Q: The target is a magnesium chelatase ChlI-like catalytic domain-containing protein: MILIGPPGAGKTMLARRLPSILPPLSLLEALETTKIHSVAGKLSVADALVTVRPFRSPHHTISDVALVGGGTNPQPGEISLAHNGVLFLDELPEFKRSVLEVMRQPLEERRISISRAKFTVDYPSSFMLVASMNP

The starting antibody Fv, numbered sequentially along each chain, is: VH: EVQLQQSGAELVKPGASVKLSCTSSGFDLTISFAQWVKQRPEEGLEWIGRILPDSSQAKYDPKFQGKATITVDTSSNTAYLQLNSLTSEDTALYYCTRLGSELYELLDYWGQGTLVTVSA VL: DIQMTQSPASLSASVGETVTITCRASGNIYNELSWFQQKQGKSPQLLVYSASKLADGVPSRFSGSGSGTQYSLKINSLQPEDFGTYYCQHFSIYGATFGGGTKLEIK

A model of the two together, with the target as the first chain:
């Protein structure tokens, strides 16, 4: 989905409302998303279960590691944190070409592999991709 | 091998309370529901409620609000059901269940049931 | 507050027959429906989840179908071990509800 309009047209507010109009998070989706957010330390203190579809909006200056995940102790990135939710790329033309290349695997395979040293970890990454741009 | 072992049968007097236990093994239970289900003699299944191990809050069917309390001890992988103010209508078989997922596959395990008999 | 209406309440059939059991939800449950089999004196066992997915070890003569508010369990070519009571269950992030059950007896 691509949102096209001038600055201040409300594109970001519209994108943030998308999780609320999607089908409710299923139990299996909730359990899978909760596992990913638990590993990343992103769970709410009020409820241990993710019950609302995630919304992730990385800034266009994001590093490849922060987007894909990694590090010496591999951690899920923004792509994985968007699992069963929405990944919003605001100002799509401002993202580097390397971002477009790393998006191919999760869009085609609905998972992302993170490899460091002798460890490879697969995270599910099935999400709605939403991008915005100016005319 | 997954095993859910429930505590033994209970014979209790009306007005008392009882606490049932269910110990799980052979399964990673950190992100899985612990649940309780009631079945009165020759009747259907009634969902009582559930809890996630890391949550301080259980969720209950409205019929069991105030009647049932569900807790879990993660260090022993043991779920508990406490029933208060027992009446003859609480005489039933109580099942413990665990429900989780693995890459979109549902993992569903049931205990053997604990009979609670409320008799004067 | 989703309520499940299961029908029929009882059913008599012969070995080799095909039977269908239905569940109706009071609102859209987005395929979050499971089917269980309970044999006398035993714990319920999962047959189908997510409306149509067979649990591990369940014979392919069992199949689930449906969407929205209407769901069915079909048992092809009944075997002697298939007699017992069947329950549908809606289980979501908000809670769970069993149907009233269907007792399947040998004719």
């Amino acid at each position: 989905m691509i949102l096209i309009g001038p600055p201040g047209a409300g594109k970001t507010m519209l994108a943030r409302r998308l999780p609320s109009i999607l089908p409710p998070l299923s139990l299996l989706e909730a359990l899978e998303t909760t596992k990913i957010h638990s590993v990343a330390g992103k769970l709410s203190v009020a409820d241990a279960l993710v019950t609302v579809r995630p919304f992730r909006s990385p800034h266009h200056t994001i590093s490849d590691v922060a987007l894909v995940g990694g590090g010496t102790n591999p951690q899920p990135g923004e792509i994985s944190l968007a699992h069963n939710g929405v990944l919003f790329l605001d100002e799509l033309p401002e993202f580097k070409r390397s971002v477009l290349e790393v998006m191919r695997q999760p869009l085609e395979e609905r998972r992302i592999s993170i490899s460091r040293a002798k460890f490879t970890v697969d995270y599910p990454s099935s999400f709605m991709l939403v991008a915005s741009m100016n005319p | 091998e997954v095993q859910l072992q429930q505590s033994g049968a209970e014979l209790v007097k009306p007005g008392a309370s009882v606490k049932l236990s269910c110990t799980s093994s052979g399964f990673d239970l950190t992100i899985s529901f612990a649940q309780w289900v009631k079945q009165r003699p020759e009747e259907g299944l009634e969902w009582i409620g559930r809890i996630l191990p890391d949550s301080s809050q259980a969720k209950y069917d409205p019929k069991f609000q105030g009647k049932a309390t569900i807790t879990v001890d993660t260090s022993s992988n043991t779920a508990y059901l406490q029933l208060n103010s027992l009446t003859s209508e609480d005489t039933a078989l109580y099942y413990c269940t665990r429900l989780g997922s693995e890459l979109y596959e549902l993992l569903d395990y049931w205990g053997q049931g604990t009979l609670v008999t409320v008799s004067a | 507050d989703i309520q499940m209406t299961q029908s029929p309440a009882s059913l008599s059939a012969s070995v080799g027959e095909t039977v269908t059991i239905t569940c109706r939800a009071s609102g859209n449950i987005y395929n979050e429906l499971s089917w269980f089999q309970q044999k006398q004196g035993k714990s319920p066992q999962l047959l189908v989840y997510s409306a149509s997915k067979l649990a591990d070890g369940v014979p392919s003569r069992f199949s689930g179908s449906g969407s929205g508010t209407q769901y069915s369990l079909k048992i092809n070519s009944l075997q002697p071990e298939d007699f017992g009571t069947y329950y549908c269950q809606h289980f979501s992030i908000y809670g769970a509800t069993f149907g009233g059950g269907t007792k399947l007896e040998i004719k």

A: All the structures and binding effects discussed here are computed predictions, not measurements.

Q: Would heavy L103Q with light I93F be a step backward for this binder?

A: Yes, predicted binding worsens, so the starting design stays. Light Ile93, in CDR-L3, rests against target Leu27, Leu49 and Thr51, while heavy Leu103, in CDR-H3, only grazes target Glu32. The mutant cannot be placed reliably on the target, so there are no new contacts to show which substitution hurts.

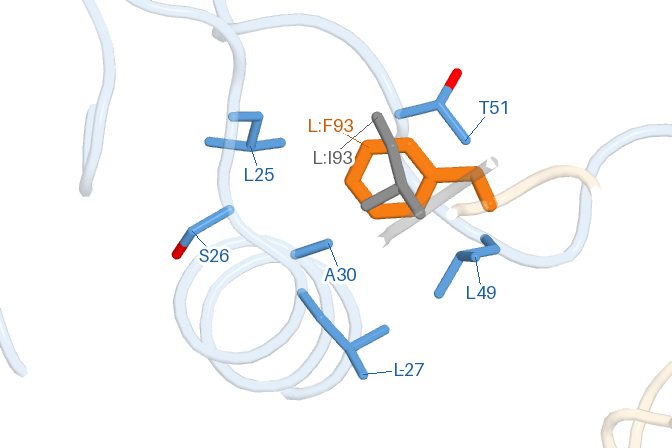
Light I93F, with the old side chain in gray, the new one in orange, and target residues including Leu27, Leu49 and Thr51 in blue. Here and below, any dashes link polar atoms that lie close in one sampled model; the text counts only contacts that most of the models share.

Q: Do heavy S55R and heavy S101G make the antibody bind better?

A: No, it is predicted to bind far worse. Heavy Ser55, in CDR-H2, just brushes target Ala48. Heavy Ser101, in CDR-H3, lies against target Leu31 and hydrogen-bonds through its backbone to target Lys35. Where the new arginine and glycine sit is uncertain, and this pair alone cannot separate their effects.

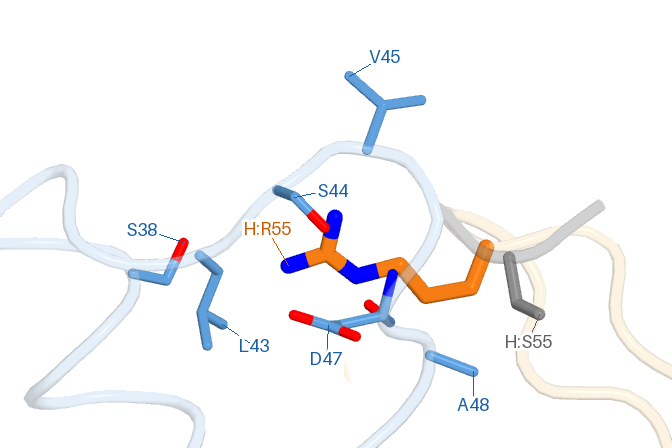
Heavy S55R, shown with target Ser44, Val45, Asp47 and Ala48.

Q: Is heavy S101G alone a gain-of-affinity substitution?

A: No, it sharply reduces predicted affinity, so it is damaging even without heavy S55R. Again no dependable binding pose emerges. Glycine can still make backbone hydrogen bonds, but it lacks a side chain and is more flexible, which may unsettle CDR-H3 beside the target helix carrying Leu31 and Lys35.

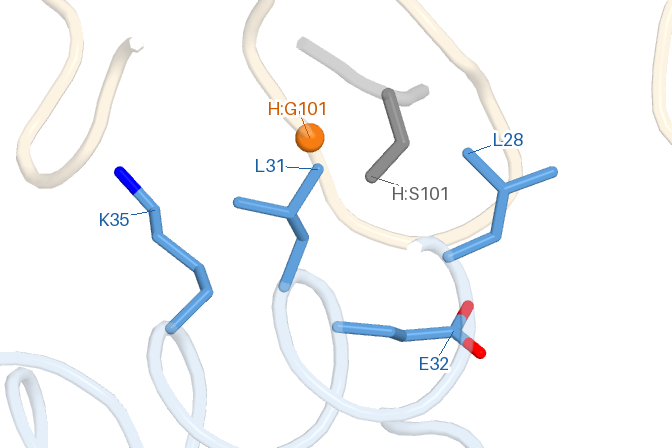
Heavy S101G, shown with target Leu28, Leu31, Glu32 and Lys35.

Q: In what direction, if any, would heavy L52W with heavy S55V move binding?

A: Predicted binding stays about where it is. In CDR-H2, heavy Leu52 contacts target Ala48 and Leu49, whereas tryptophan reaches target Thr34, Lys35, Ser38 and Leu43. Heavy Val55 remains peripheral. Other contacts come and go: heavy Leu99 gains target Leu31, for example, while heavy Phe33 loses target Leu27. The exchanges may simply cancel, and neither substitution is kept.

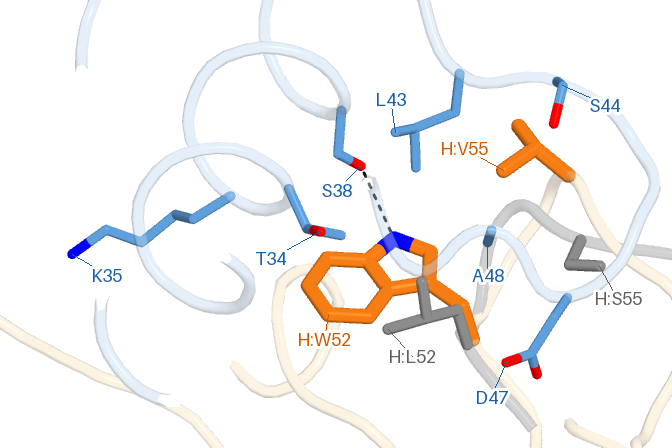
Heavy L52W and S55V near target Thr34, Lys35, Leu43 and Ala48, with the old binder laid onto the new pose.

Q: What happens to binding if we go with heavy P53Y and light F91G?

A: It gets much weaker in the prediction, with no trustworthy pose. Light Phe91, in CDR-L3, covers target Leu27, and glycine offers no such hydrophobic surface. Heavy Pro53 has no lasting target contact but may shape CDR-H2, so either substitution could be responsible.

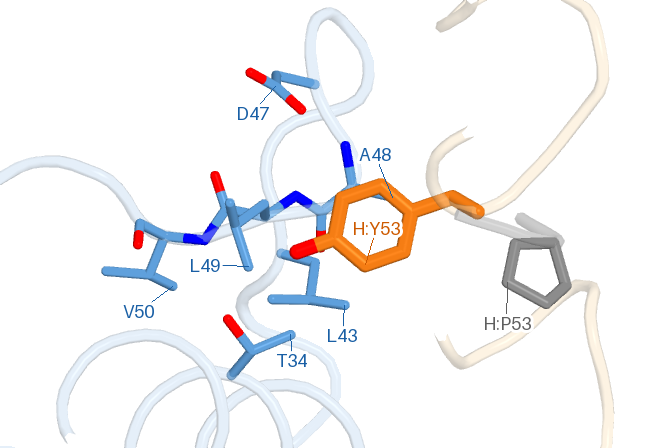
Heavy P53Y near target Asp47, Ala48 and Leu49, with the mutant laid onto the earlier design's pose.

Q: Would heavy I31V with light E32D be a step backward?

A: No, a predicted step forward, and this becomes the best design so far. Both side chains shrink by one carbon. Heavy Val31, in CDR-H1, keeps isoleucine's contacts with target Thr34 and Lys35. Light Asp32, in CDR-L1, still meets target Ser26, though here it lacks glutamate's hydrogen bond to the backbone of target Leu27.

The gain may come from CDR-H3, which gives up some packing against target Leu31 and Glu32 as heavy Leu103 reaches target Pro124 and heavy Tyr104 reaches target Arg110 and Pro124. Neither substitution can be credited separately.

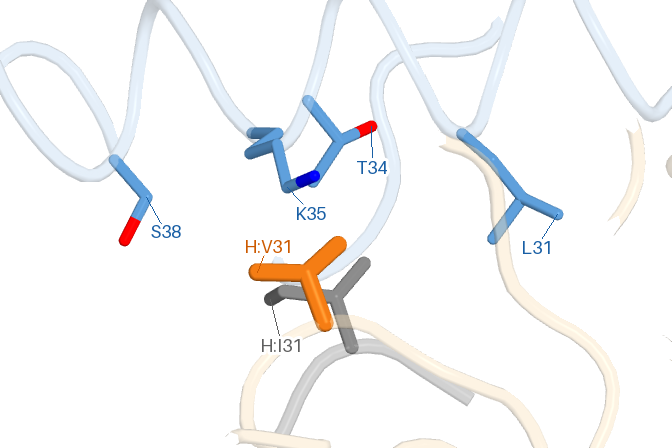
Heavy I31V, shown with target Leu31, Thr34, Lys35 and Ser38.

Q: Does adding heavy A34I and heavy L99I make it bind better?

A: Yes, computed binding goes up, and both are carried forward. Heavy position 34, in CDR-H1, makes no persistent target contact as alanine or isoleucine. In CDR-H3, heavy Leu99 presses against target Leu27, while isoleucine only skims target Leu27 and Leu31. Heavy Leu106 picks up target Leu28, but the contacts do not clearly explain the improvement.

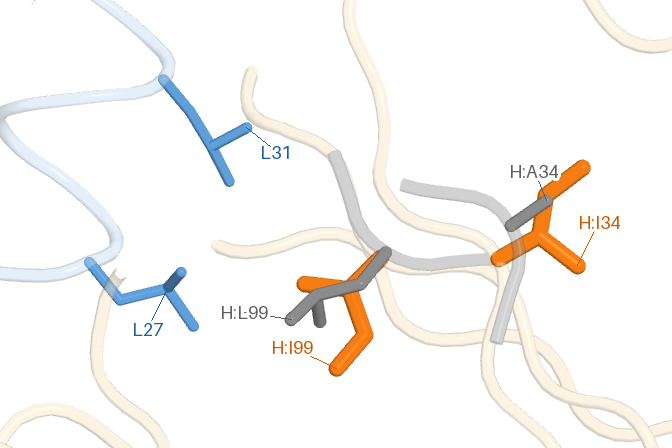
Heavy L99I and A34I, shown with target Leu27 and Leu31.

Q: Is heavy L52S with light Y30W a gain-of-affinity pair?

A: No, predicted affinity falls steeply. Small, polar serine at heavy position 52 loses target Leu49 and hardly reaches target Ala48. In CDR-L1, light Trp30 keeps tyrosine's contact with target Pro24 and adds target Pro23. Heavy Ser101 also trades its hydrogen bond to target Lys35 for one to the backbone of target Glu32. Lost hydrophobic packing is a plausible cause, though it is not isolated.

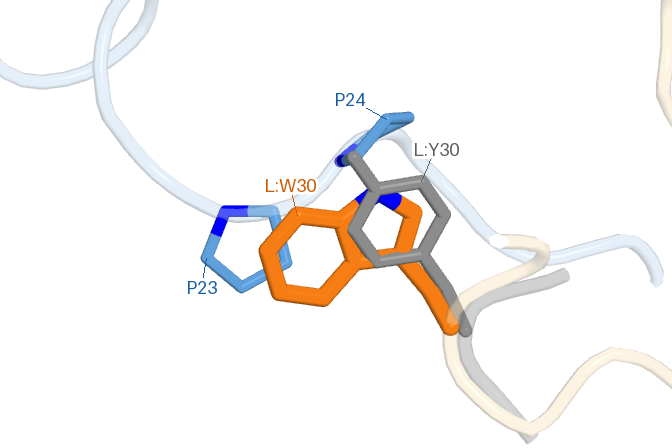
Light Y30W, shown with target Pro23 and Pro24.

Q: Which way, if any, would heavy L103F with heavy Y104R move binding?

A: Neither way; modelled binding is about the same, so the pair is not adopted. Heavy Leu103 contacts target Tyr123 and Pro124, while phenylalanine contacts target Arg111 and Pro124. At heavy position 104, arginine preserves tyrosine's links to target Glu32 and Arg110 but loses those to target His83, Pro124, Ser125 and Ser126. The substitutions could both be neutral or could offset each other.

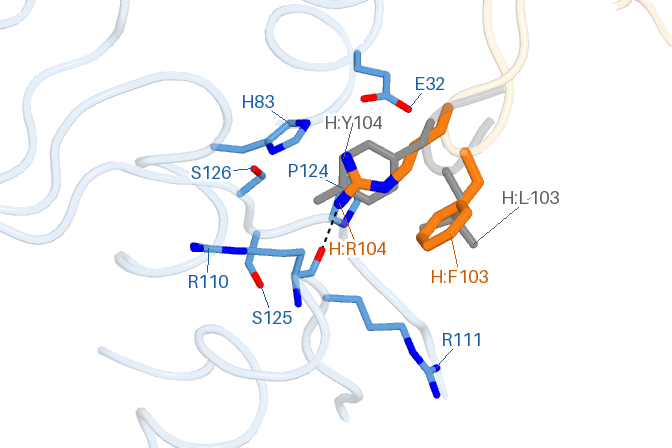
Heavy Y104R and L103F, shown with target Glu32, His83, Arg110, Arg111 and Pro124.

Q: What happens if we go with heavy L103G and light S50R?

A: Predicted binding gets far weaker. Glycine gives up leucine's packing against target Tyr123 and Pro124, and neighboring heavy Tyr104 loses its hold on target Arg110 and its backbone hydrogen bond to target Glu32. Light Arg50, in CDR-L2, engages target Leu28 more fully than serine does. A loosened CDR-H3 may be the problem, although the arginine could contribute.

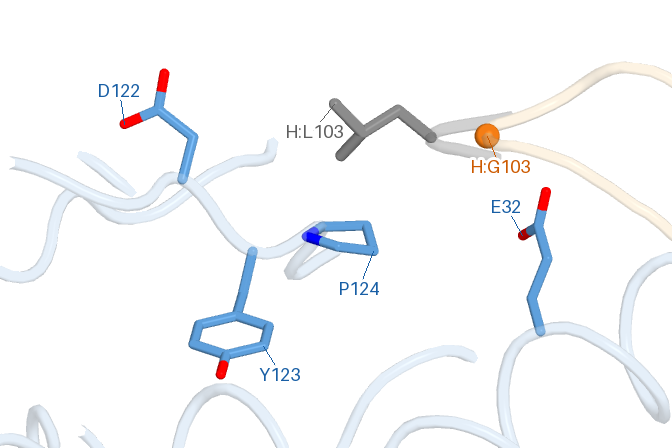
Heavy L103G, shown with target Glu32, Asp122, Tyr123 and Pro124.

Q: Would heavy L52I with light D32I set the binder back?

A: Yes, computed binding worsens. Heavy Ile52 keeps target Leu49 but loses target Ala48. In the best design so far, light Asp32 touches target Ser26 and Leu27 and does hydrogen-bond to the latter's backbone. Isoleucine's side chain cannot make that bond and retains only target Ser26. These losses seem to outweigh new packing by heavy Ile99 and Ser101.

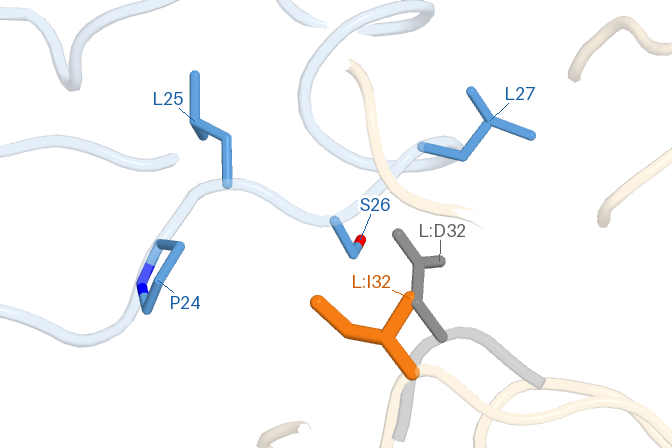
Light D32I, shown with target Pro24, Leu25, Ser26 and Leu27.

Q: Do heavy L106Y and light Y49W improve binding?

A: No, the mutant is expected to bind much worse. Heavy Leu106, in CDR-H3, and light Tyr49, in the framework, both lean on target Leu28. Tryptophan keeps that contact, but heavy Tyr106 finds no stable partner. The antibody shifts on the target, and heavy Ser101 loses its backbone hydrogen bond to target Lys35, suggesting too little room for both larger side chains.

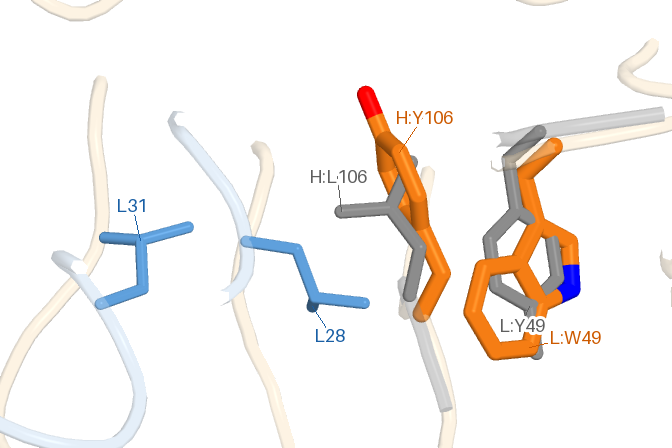
Heavy L106Y and light Y49W, shown with target Leu28 and Leu31.

Q: Does heavy S32A with light S92K bring a gain in affinity?

A: No, it reduces predicted affinity. Heavy Ser32, in CDR-H1, lightly touches target Leu31, as light Ser92, in CDR-L3, does target Leu27. Neither replacement keeps a steady contact. Meanwhile heavy Leu106 gains target Leu27 and light Ile93 gains target Ala30, so the contacts leave the decline largely unexplained.

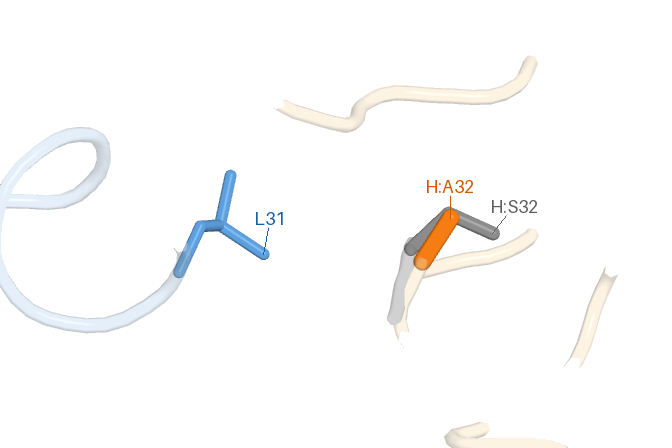
Heavy S32A, shown with target Leu31.

Q: In what direction, if any, would heavy Y104Q with light I93F move binding?

A: Far downward, by prediction. Glutamine keeps the backbone hydrogen bond to target Glu32 and settles against that residue, but tyrosine's packing and hydrogen bonds around target His83, Arg110 and Pro124 to Ser126 disappear. Light Phe93 adds target Leu27 and Ala30 to isoleucine's contacts with target Leu49 and Thr51. Losing the tyrosine looks costly, but both mutants carrying light I93F fare worse, so it may share the blame.

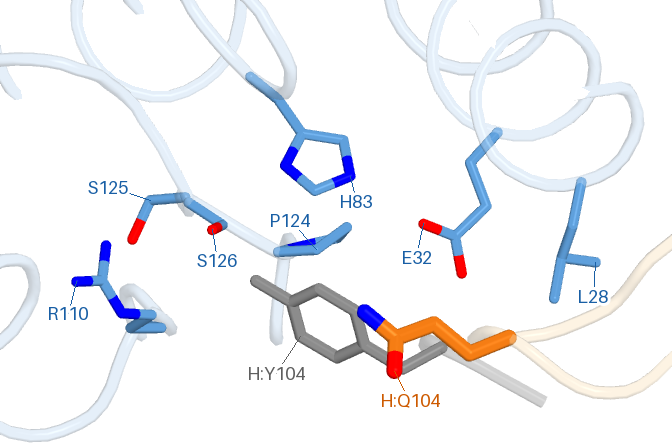
Heavy Y104Q, shown with target Glu32, His83, Arg110, Pro124 and Ser126.

Q: What happens to binding with heavy L52Y and heavy E105G?

A: It is predicted to weaken greatly. Heavy Leu52 sits against target Ala48 and Leu49, while heavy Glu105, in CDR-H3, only grazes target Leu28 and Glu32. Tyrosine might fit poorly, or glycine might loosen the loop, but the mutant's placement is too uncertain to tell.

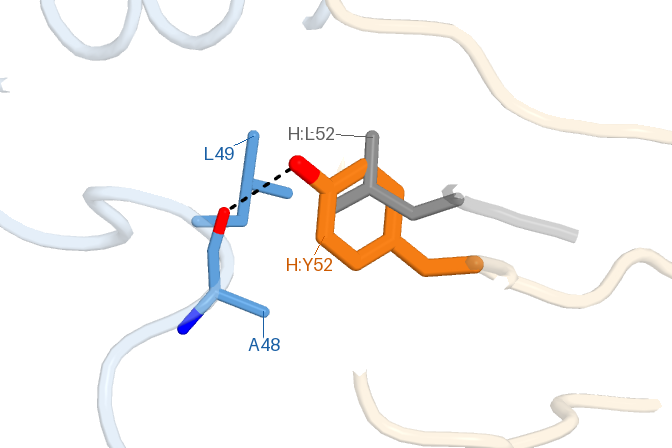
Heavy L52Y, shown with target Ala48 and Leu49.

Q: Would heavy L103F alone be a step backward?

A: No, a step forward in predicted binding, and it is kept. Phenylalanine retains leucine's contacts with target Tyr123 and Pro124, extends to target Arg111 and Asp122, and hydrogen-bonds through its backbone to target Glu32. Heavy Ser101 also gains a hydrogen bond to the backbone of target Glu32. The broad ring seems to cover these target strands better, which suggests that heavy Y104R cancels its benefit in the earlier pair.

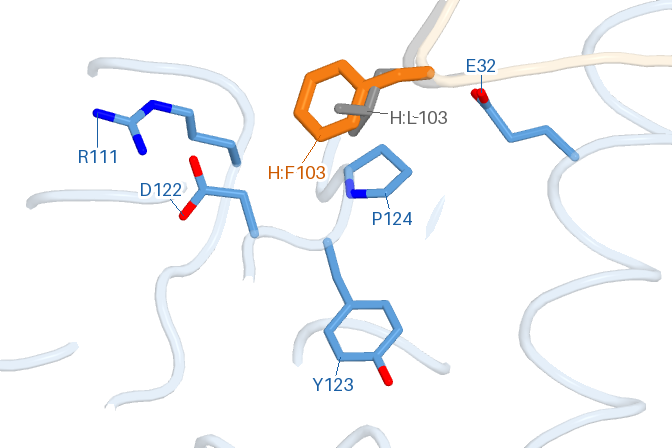
Heavy L103F, shown with target Glu32, Arg111, Asp122, Tyr123 and Pro124.

Q: Which design is best overall?

A: The one carrying heavy I31V, A34I, L99I and L103F with light E32D. It is predicted to bind far better than the start, with moderate confidence in the modelled interface. Its sequence is: VH: EVQLQQSGAELVKPGASVKLSCTSSGFDLTVSFIQWVKQRPEEGLEWIGRILPDSSQAKYDPKFQGKATITVDTSSNTAYLQLNSLTSEDTALYYCTRIGSEFYELLDYWGQGTLVTVSA VL: DIQMTQSPASLSASVGETVTITCRASGNIYNDLSWFQQKQGKSPQLLVYSASKLADGVPSRFSGSGSGTQYSLKINSLQPEDFGTYYCQHFSIYGATFGGGTKLEIK

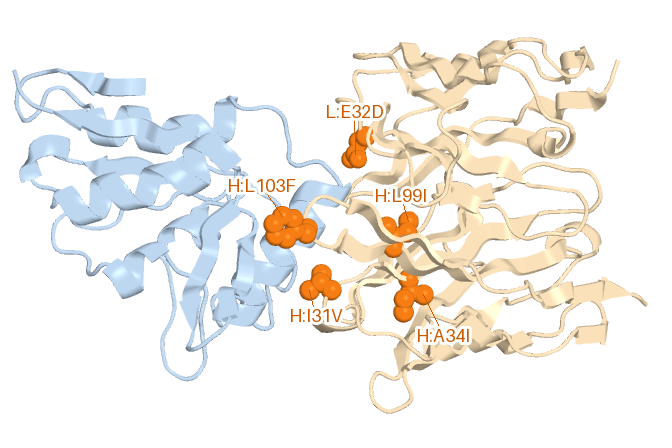
The whole final complex, with the target in pale blue, the binder in pale orange and side chains that differ from the start as orange spheres.

Q: What does this target want from a binder?

A: The predictions favor hydrophobic cover for target Leu27, Leu28, Leu31 and Leu49, supplied by heavy Phe33, Leu52 and Leu106 and light Phe91 and Ile93. They also favor aromatic residues in CDR-H3: heavy Phe103 across the target strands around Pro124, the only gain traced to a single substitution, and heavy Tyr104, which combines packing with hydrogen bonds to the target backbone.

Polar contacts complete the modelled interface. Heavy Ser101 hydrogen-bonds with target Glu32 and Lys35, heavy Glu102 forms a salt bridge with target Lys35, and the short, acidic light Asp32 meets the backbone of target Leu27.

The predictions argue against glycine at heavy position 101. With less certainty, because the substitutions come in pairs, they also disfavor glycine at heavy 103, heavy 105 or light 91, serine at heavy 52, glutamine at heavy 104, isoleucine at light 32, and enlarging heavy Leu106 and light Tyr49 together around target Leu28.